# Side-chain changes in a minibinder against ElaA

The surface covered on the bacterial ElaA protein ran from a helical stretch rich in arginine, across a largely nonpolar patch, to a mixed region of strands, loops and polar helix residues. A 93-residue minibinder lay against it, mainly through helix 1, helix 4 and the final loop. All structures and binding outcomes here came from computed predictions of the interface, with no experiment behind them.

Target sequence: MTLTWTSKKFSDLTLPELYALLQLRTEVFIVEQNCPFQDIDGQDQAAYHLLGYAPQGQLAAYARLFDAGQCYEQVSIGRVVVAPAFRRFGLGRELMRQALAHCEQLFGAQPIKIGAQQYLTEFYQSFGFEQRGEMYLEDDIPHIYMLRP

Starting binder sequence: NEEKEEEKKEEEKEEKNEENIKLLEEIVDILKTEKDEEKKLKKAKKLLKKLHKKMGKNIIEYILKLLNSPDAEKKLKIAIFMLFALLQGFDFN

Modelled complex:
Amino acid sequence: MTLTWTSKKFSDLTLPELYALLQLRTEVFIVEQNCPFQDIDGQDQAAYHLLGYAPQGQLAAYARLFDAGQCYEQVSIGRVVVAPAFRRFGLGRELMRQALAHCEQLFGAQPIKIGAQQYLTEFYQSFGFEQRGEMYLEDDIPHIYMLRP
Amino acid sequence: NEEKEEEKKEEEKEEKNEENIKLLEEIVDILKTEKDEEKKLKKAKKLLKKLHKKMGKNIIEYILKLLNSPDAEKKLKIAIFMLFALLQGFDFN
Repeated sequence: MTLTWTSKKFSDLTLPELYALLQLRTEVFIVEQNCPFQDIDGQDQAAYHLLGYAPQGQLAAYARLFDAGQCYEQVSIGRVVVAPAFRRFGLGRELMRQALAHCEQLFGAQPIKIGAQQYLTEFYQSFGFEQRGEMYLEDDIPHIYMLRP
Repeated sequence: NEEKEEEKKEEEKEEKNEENIKLLEEIVDILKTEKDEEKKLKKAKKLLKKLHKKMGKNIIEYILKLLNSPDAEKKLKIAIFMLFALLQGFDFN
């Protein structure tokens, strides 16, 4: 399956696009994972929003991208999610490749910092991220900071 | 013929992914909805062992370790998040 990828500033999102990405984040991160947290955290206005569209126009994949100085001193990627209806297509690695490519297009070649759940360490290492610092807990889930130089 | 073989290989990969996704979704459903703790863990571990034979991923082995621990009930949140990572196509080994 081939997706159409675009990244937009918050102010360039249409209302349907904004609704769709927030609906997707809520469905997966809060409802499916049964994890109540403040997903709409006031940071969306400063972000670029990476949207992966299926051929019929459905939002199949999403990530939130921050320029250096917005979330961390470095560029950052978060809210990485694949829509349930599109899981059979193995889109997680493609989404991550596209997030990295769009960060470079938008912000130039820069270090990227993420707060990663510890069990995803090997996945992110395959993209050149390296662990920094010690494990910390967030909602009782082990996390580590990782940096891609 | 090379294009036809590549298209056939992609379709076979998608079919295998669909089977694995259905199994993963069933495991998640059991962990989220079964109220009998012992029955929950027994059913989930049985399906996880089947999935491990099909996929061979280290993450599945780690989930099984969590669910086999004496405090498995306290590890369910982590296990479910790891299952959702697999559902999204994150590829560990």

Each round changed the best design so far and was compared with it. Changes were carried forward only if they improved on it.

## Round 1: F84K and A85V

With F84K and A85V swapped in, the design ended up a weaker predicted binder. On binder helix 4, Phe84 had rested against target Glu32 and Gln33. Lys84 still touched Gln33 and hydrogen-bonded to the Glu32 backbone. Binder Ala85 had only grazed the target, whereas Val85 met its Gln117 and Tyr119. The binder shifted, gaining some contacts but losing polar links from its Glu25, Lys32 and Lys77. Neither change could be blamed alone, and both were dropped.

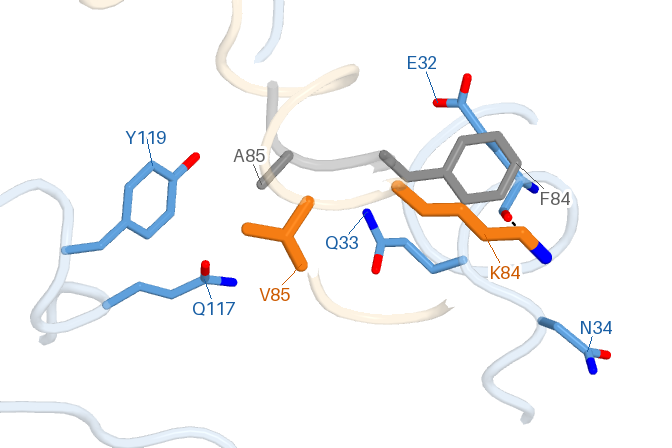
F84K and A85V near target Glu32, Gln33, Gln117 and Tyr119, with the old binder laid onto the new pose, old side chains gray, new ones orange and target residues blue. These views use one predicted model apiece and draw its polar contacts as dashes; the text counts only contacts that most of the models share.

## Round 2: E14K

The computed guess was that E14K weakened binding greatly. Glu14, on binder helix 1, had lain against target Phe89, and the variant could not be placed reliably. A positive charge may have been unwelcome near target Arg88, although no dependable structure supported that reading. Glu14 stayed.

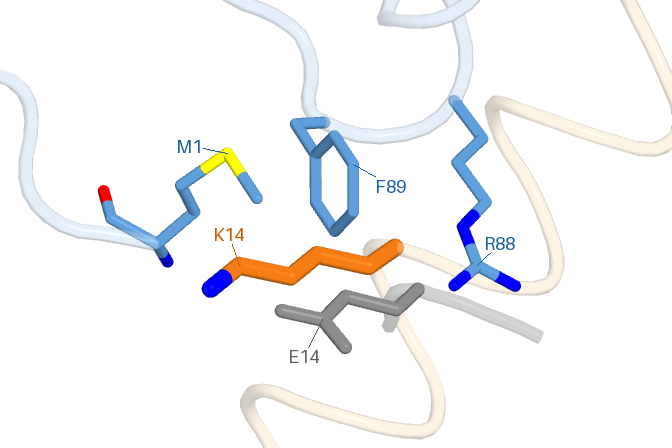
E14K near target Arg88 and Phe89, with the variant laid onto the earlier pose.

## Round 3: L87M

The L87M variant probably bound the target better, according to the prediction. At this position on binder helix 4, both leucine and methionine leaned on target Arg87, whose salt bridge to binder Glu25 was lost. Flexible methionine may have fitted more comfortably along the arginine's nonpolar stem, but the contacts alone did not explain the gain. L87M was carried forward.

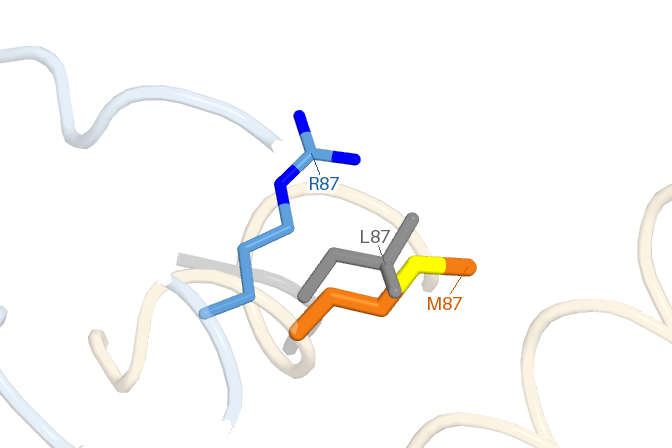
L87M beside target Arg87.

## Round 4: F90N

It seemed from the modelling that F90N was highly unfavorable to binding. Phe90, in the binder's final loop, had nestled against target Val80, Gly92 and Phe123. With asparagine there, no convincing arrangement of the complex emerged. A small polar amide was presumably a poor substitute for a ring covering this nonpolar patch, and the change was discarded.

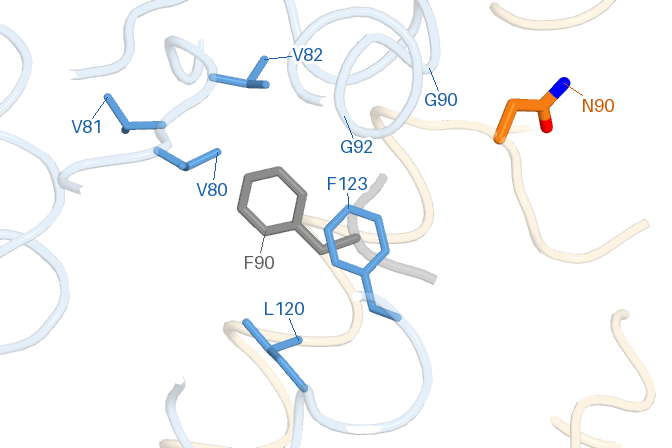
F90N superimposed on the earlier pose, near target Val80, Gly92 and Phe123.

## Round 5: Y62H

The prediction placed Y62H level with the best design so far. Tyr62, on binder helix 3, had made no lasting contact, while His62 hydrogen-bonded to target Glu122. Other contacts came and went: binder Gly89 gained a backbone hydrogen bond to target Arg93, but binder Glu18 lost its salt bridge to target Arg88. These may have cancelled out, and an exposed hydrogen bond often adds little because water competes for it. Tyr62 was retained.

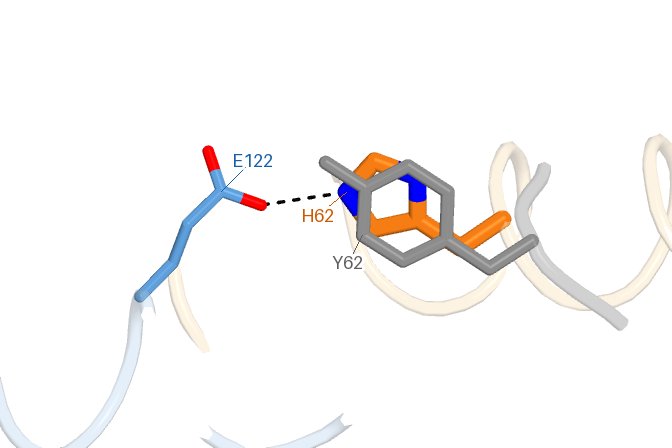
Y62H beside target Glu122.

## Round 6: I78E

Predicted affinity following I78E turned out higher. Ile78, on binder helix 4, had only brushed target Tyr119, Ile141 and Pro142, whereas Glu78 settled against Ile141 and Pro142. Glutamate can lay its methylene groups on a nonpolar surface while holding its charge out in water, which may have suited this site. I78E joined L87M in the best design so far.

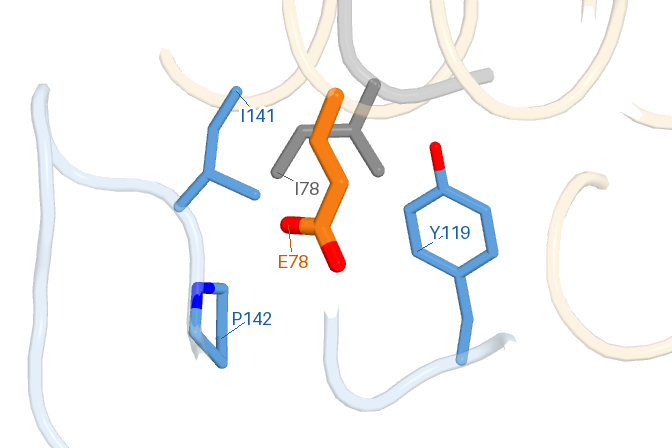
I78E near target Tyr119, Ile141 and Pro142.

## Round 7: E78D

Swapping in E78D left a weaker binder in the prediction. Asp78 merely skimmed target Asp140, Ile141 and Pro142, and binder Asp91 lost a backbone hydrogen bond with target Arg93. Aspartate has glutamate's charge but is one methylene shorter, so the comparison suggested that reach mattered and that negative charge was not enough. Glu78 stayed.

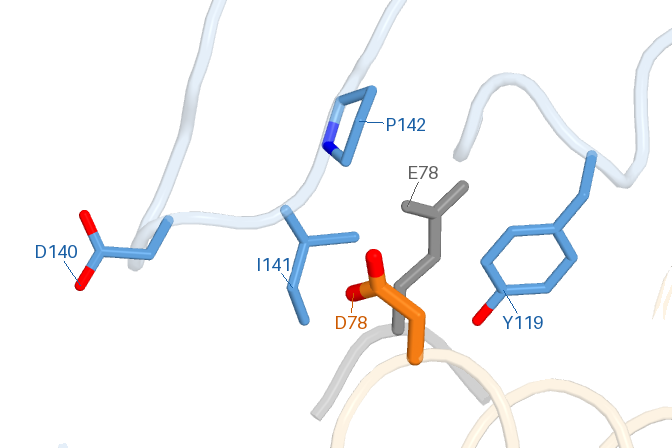
E78D near target Asp140, Ile141 and Pro142.

## Round 8: F92A

The expectation from the model was that F92A weakened binding severely. Phe92, in the binder's final loop, had covered target Glu122 and Phe123, and the alanine variant found no well-defined position on the target. A lone methyl group probably supplied too little nonpolar surface to reach this target helix. The change was dropped.

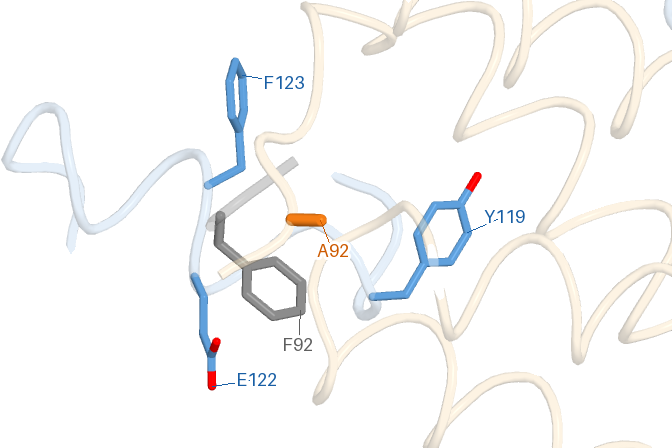
F92A laid onto the earlier pose, near target Tyr119, Glu122 and Phe123.

## Round 9: F90K

The F90K variant was predicted to bind far worse. Its placement was uncertain, whereas binder Phe90 had sat against target Val80, Gly92 and Phe123. Lysine has a long hydrocarbon stem, but it lacks a ring's broad face and ends in a charge that is costly to bury. Together with F90N, this pointed to a need for nonpolar bulk, and Phe90 was kept.

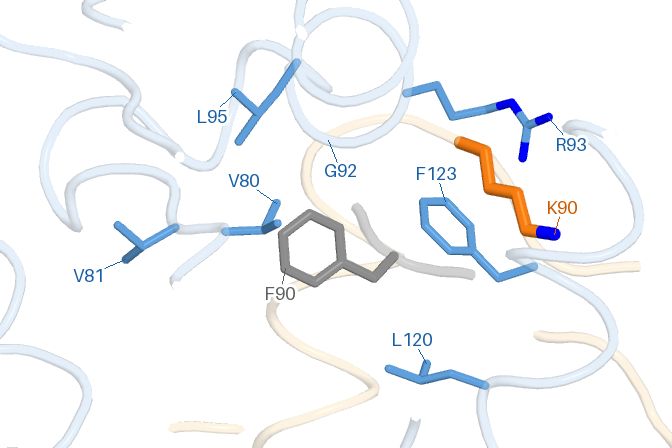
F90K superimposed on the earlier pose, near target Val80, Gly92, Arg93 and Phe123.

## Round 10: E14K and F81Q

Placed in the best design so far, E14K and F81Q seemed unfavorable to modelled binding. Binder Lys14 did not hold the contact that Glu14 had made with target Phe89. On binder helix 4, Phe81 had spanned target Gln33, Cys35, Tyr119 and Ile141. Gln81 kept the Ile141 contact and a backbone hydrogen bond with Tyr119, and added a hydrogen bond to target Gln117, but gave up the remaining packing.

The loss was smaller than for E14K alone, but that change had been tested in an earlier design, so the effect of F81Q remained unresolved. Neither was kept.

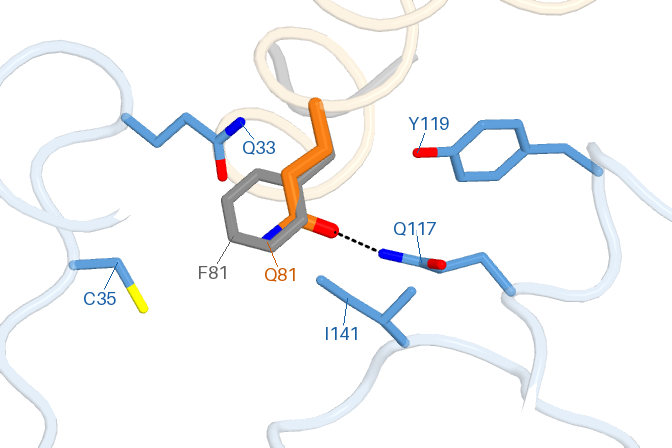
F81Q among target Gln33, Cys35, Gln117, Tyr119 and Ile141.

## Round 11: M82W

Computation put M82W far below the best design so far. Met82, on binder helix 4, had rested on target Tyr119, and the tryptophan variant gave no trustworthy complex. The rigid indole may have been too large for a space that a slender, flexible methionine could occupy. Met82 remained.

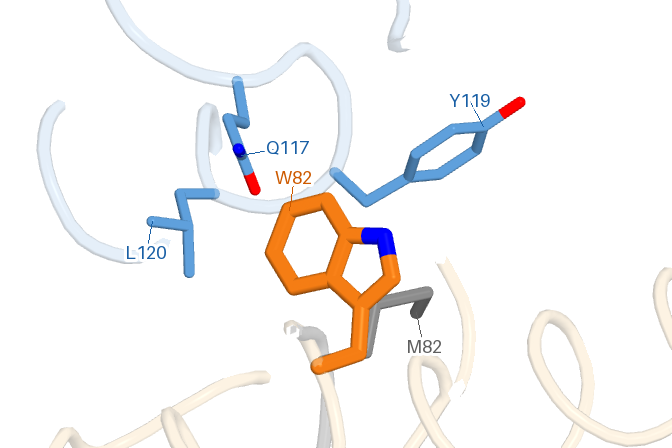
M82W near target Gln117, Tyr119 and Leu120.

## Round 12: F92Y

Computed affinity following F92Y turned out essentially unchanged. Binder Tyr92 preserved the ring's contacts with target Glu122 and Phe123 and also reached Ser126. The site apparently had room for a hydroxyl group but gained little from it, so Phe92 stayed in the best design so far.

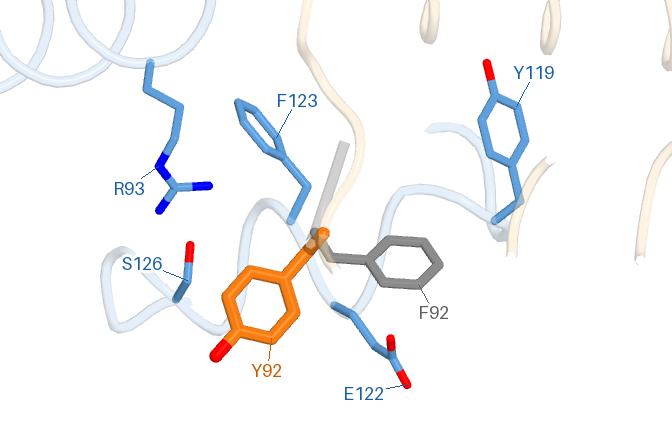
F92Y near target Glu122, Phe123 and Ser126.

## Round 13: A85K and F90M

With A85K and F90M swapped in, the design ended up a much weaker predicted binder, and it could not be positioned with confidence. Binder Ala85 had lightly touched target Tyr119 and Leu120, where lysine may have been crowded. Binder Met90 may also have covered target Val80, Gly92 and Phe123 less fully than the ring had. Either change or both could have been responsible, and both were discarded.

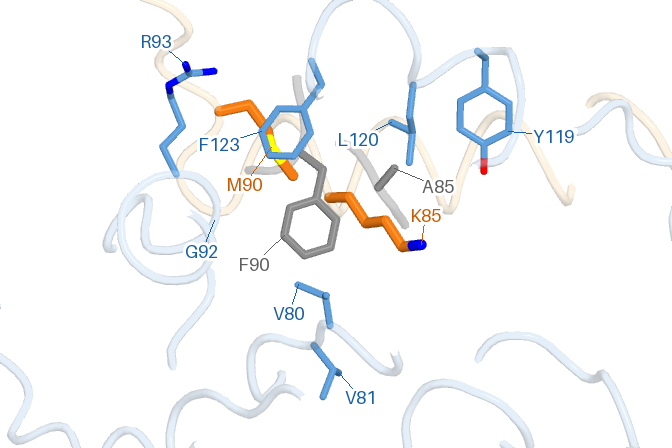
F90M and A85K laid onto the earlier pose, near target Val80, Gly92, Tyr119, Leu120 and Phe123.

## Round 14: F84V and F92L

The computed estimate was that F84V and F92L together strengthened binding greatly. Binder Val84 kept the contacts with target Glu32 and Gln33, while Leu92 touched target Glu122 but no longer Phe123. New packing appeared between binder Lys32 and target Asn34, binder Ile80 and target Gln33, and binder Phe81 and target Gln117, although binder Asp91 lost its backbone hydrogen bond with target Arg93.

Smaller side chains may have let neighboring residues settle closer to the target. The credit could not be divided, and both changes were carried forward.

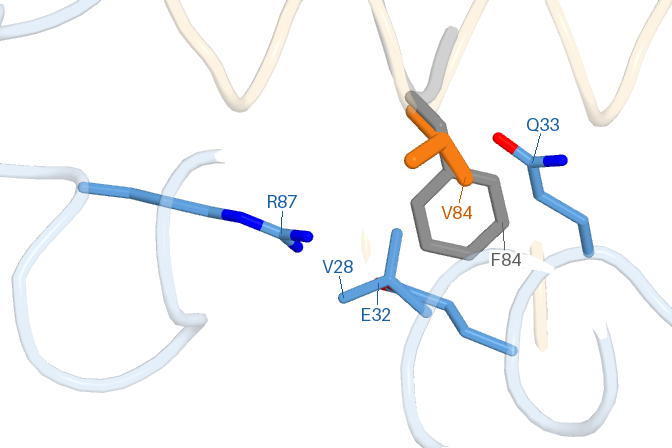
F84V near target Val28, Glu32, Gln33 and Arg87.

## Round 15: V84H

The V84H variant probably bound far worse, judging by the prediction. Binder His84 still met target Glu32 and Gln33, and even hydrogen-bonded to the Glu32 backbone. Binder Lys77 gained contact with target Cys35, while binder Lys32 lost touch with target Asn34. These modest differences hardly explained so large a loss, though fitting a bigger, polar ring may have cost more than the hydrogen bond repaid. Val84 stayed.

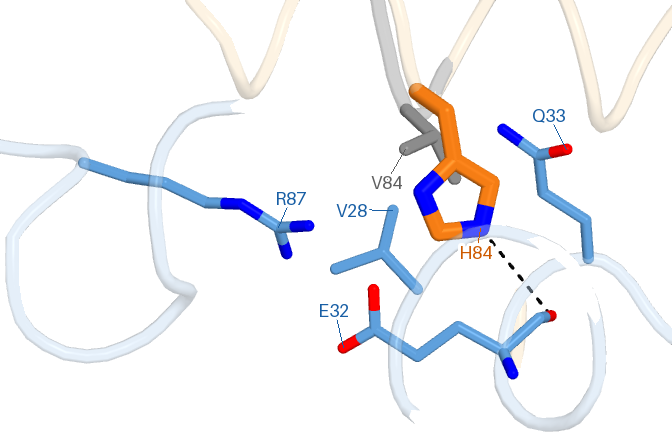
V84H near target Val28, Glu32, Gln33 and Arg87.

## Round 16: V84I

It seemed that V84I was inconsequential for predicted binding. Like valine, binder Ile84 lay against target Glu32 and Gln33. Binder Lys77 gained packing against target Cys35 and Asp139, while binder Phe81 parted from target Gln117. The site apparently accepted either branched, nonpolar side chain, and Val84 was retained.

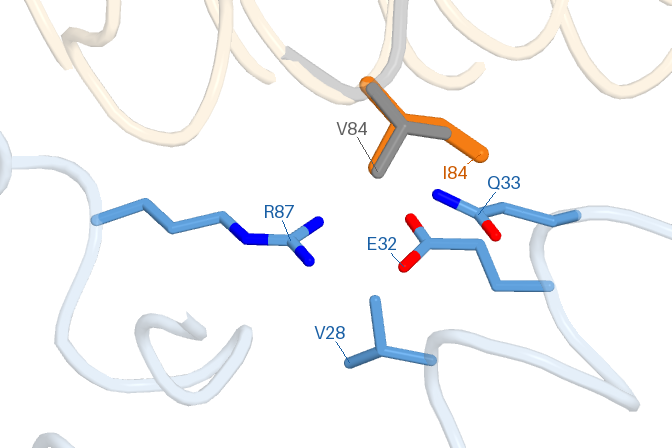
V84I near target Val28, Glu32, Gln33 and Arg87.

## The final design

The best design overall was that of round 14, carrying I78E, F84V, L87M and F92L. It ranked far above the start in predicted binding, and its interface was modelled with confidence.

Final binder sequence: NEEKEEEKKEEEKEEKNEENIKLLEEIVDILKTEKDEEKKLKKAKKLLKKLHKKMGKNIIEYILKLLNSPDAEKKLKEAIFMLVALMQGFDLN

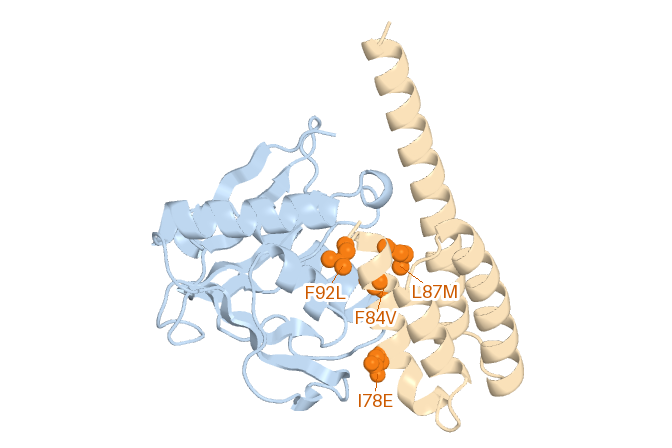
The whole final complex, with the target pale blue, the binder pale orange and the side chains that differ from the start as orange spheres.

## What ElaA wanted from a binder

The predictions favored an interface carried by binder helix 4 and the final loop. In the loop, they favored aromatic Phe90 over target Val80, Gly92 and Phe123, and a sizeable side chain at position 92, where phenylalanine, tyrosine and, alongside Val84, leucine all served.

Along helix 4, they favored glutamate's reach at 78 toward target Ile141 and Pro142, valine or isoleucine at 84 against target Glu32 and Gln33, and flexible methionines at 82 and 87 against target Tyr119 and Arg87, respectively. Binder Phe81 and Ala85 were retained, though their replacements were tested only in pairs. On helix 1, glutamate was preferred at 14, beside target Phe89.

The changes to avoid, by these predictions, were lysine at binder position 14, the shorter aspartate at 78, bulky tryptophan at 82, histidine at 84, polar or charged residues at 90 and alanine at 92. Across the series, side chains of fitting size and shape appeared to count for more than added hydrogen bonds.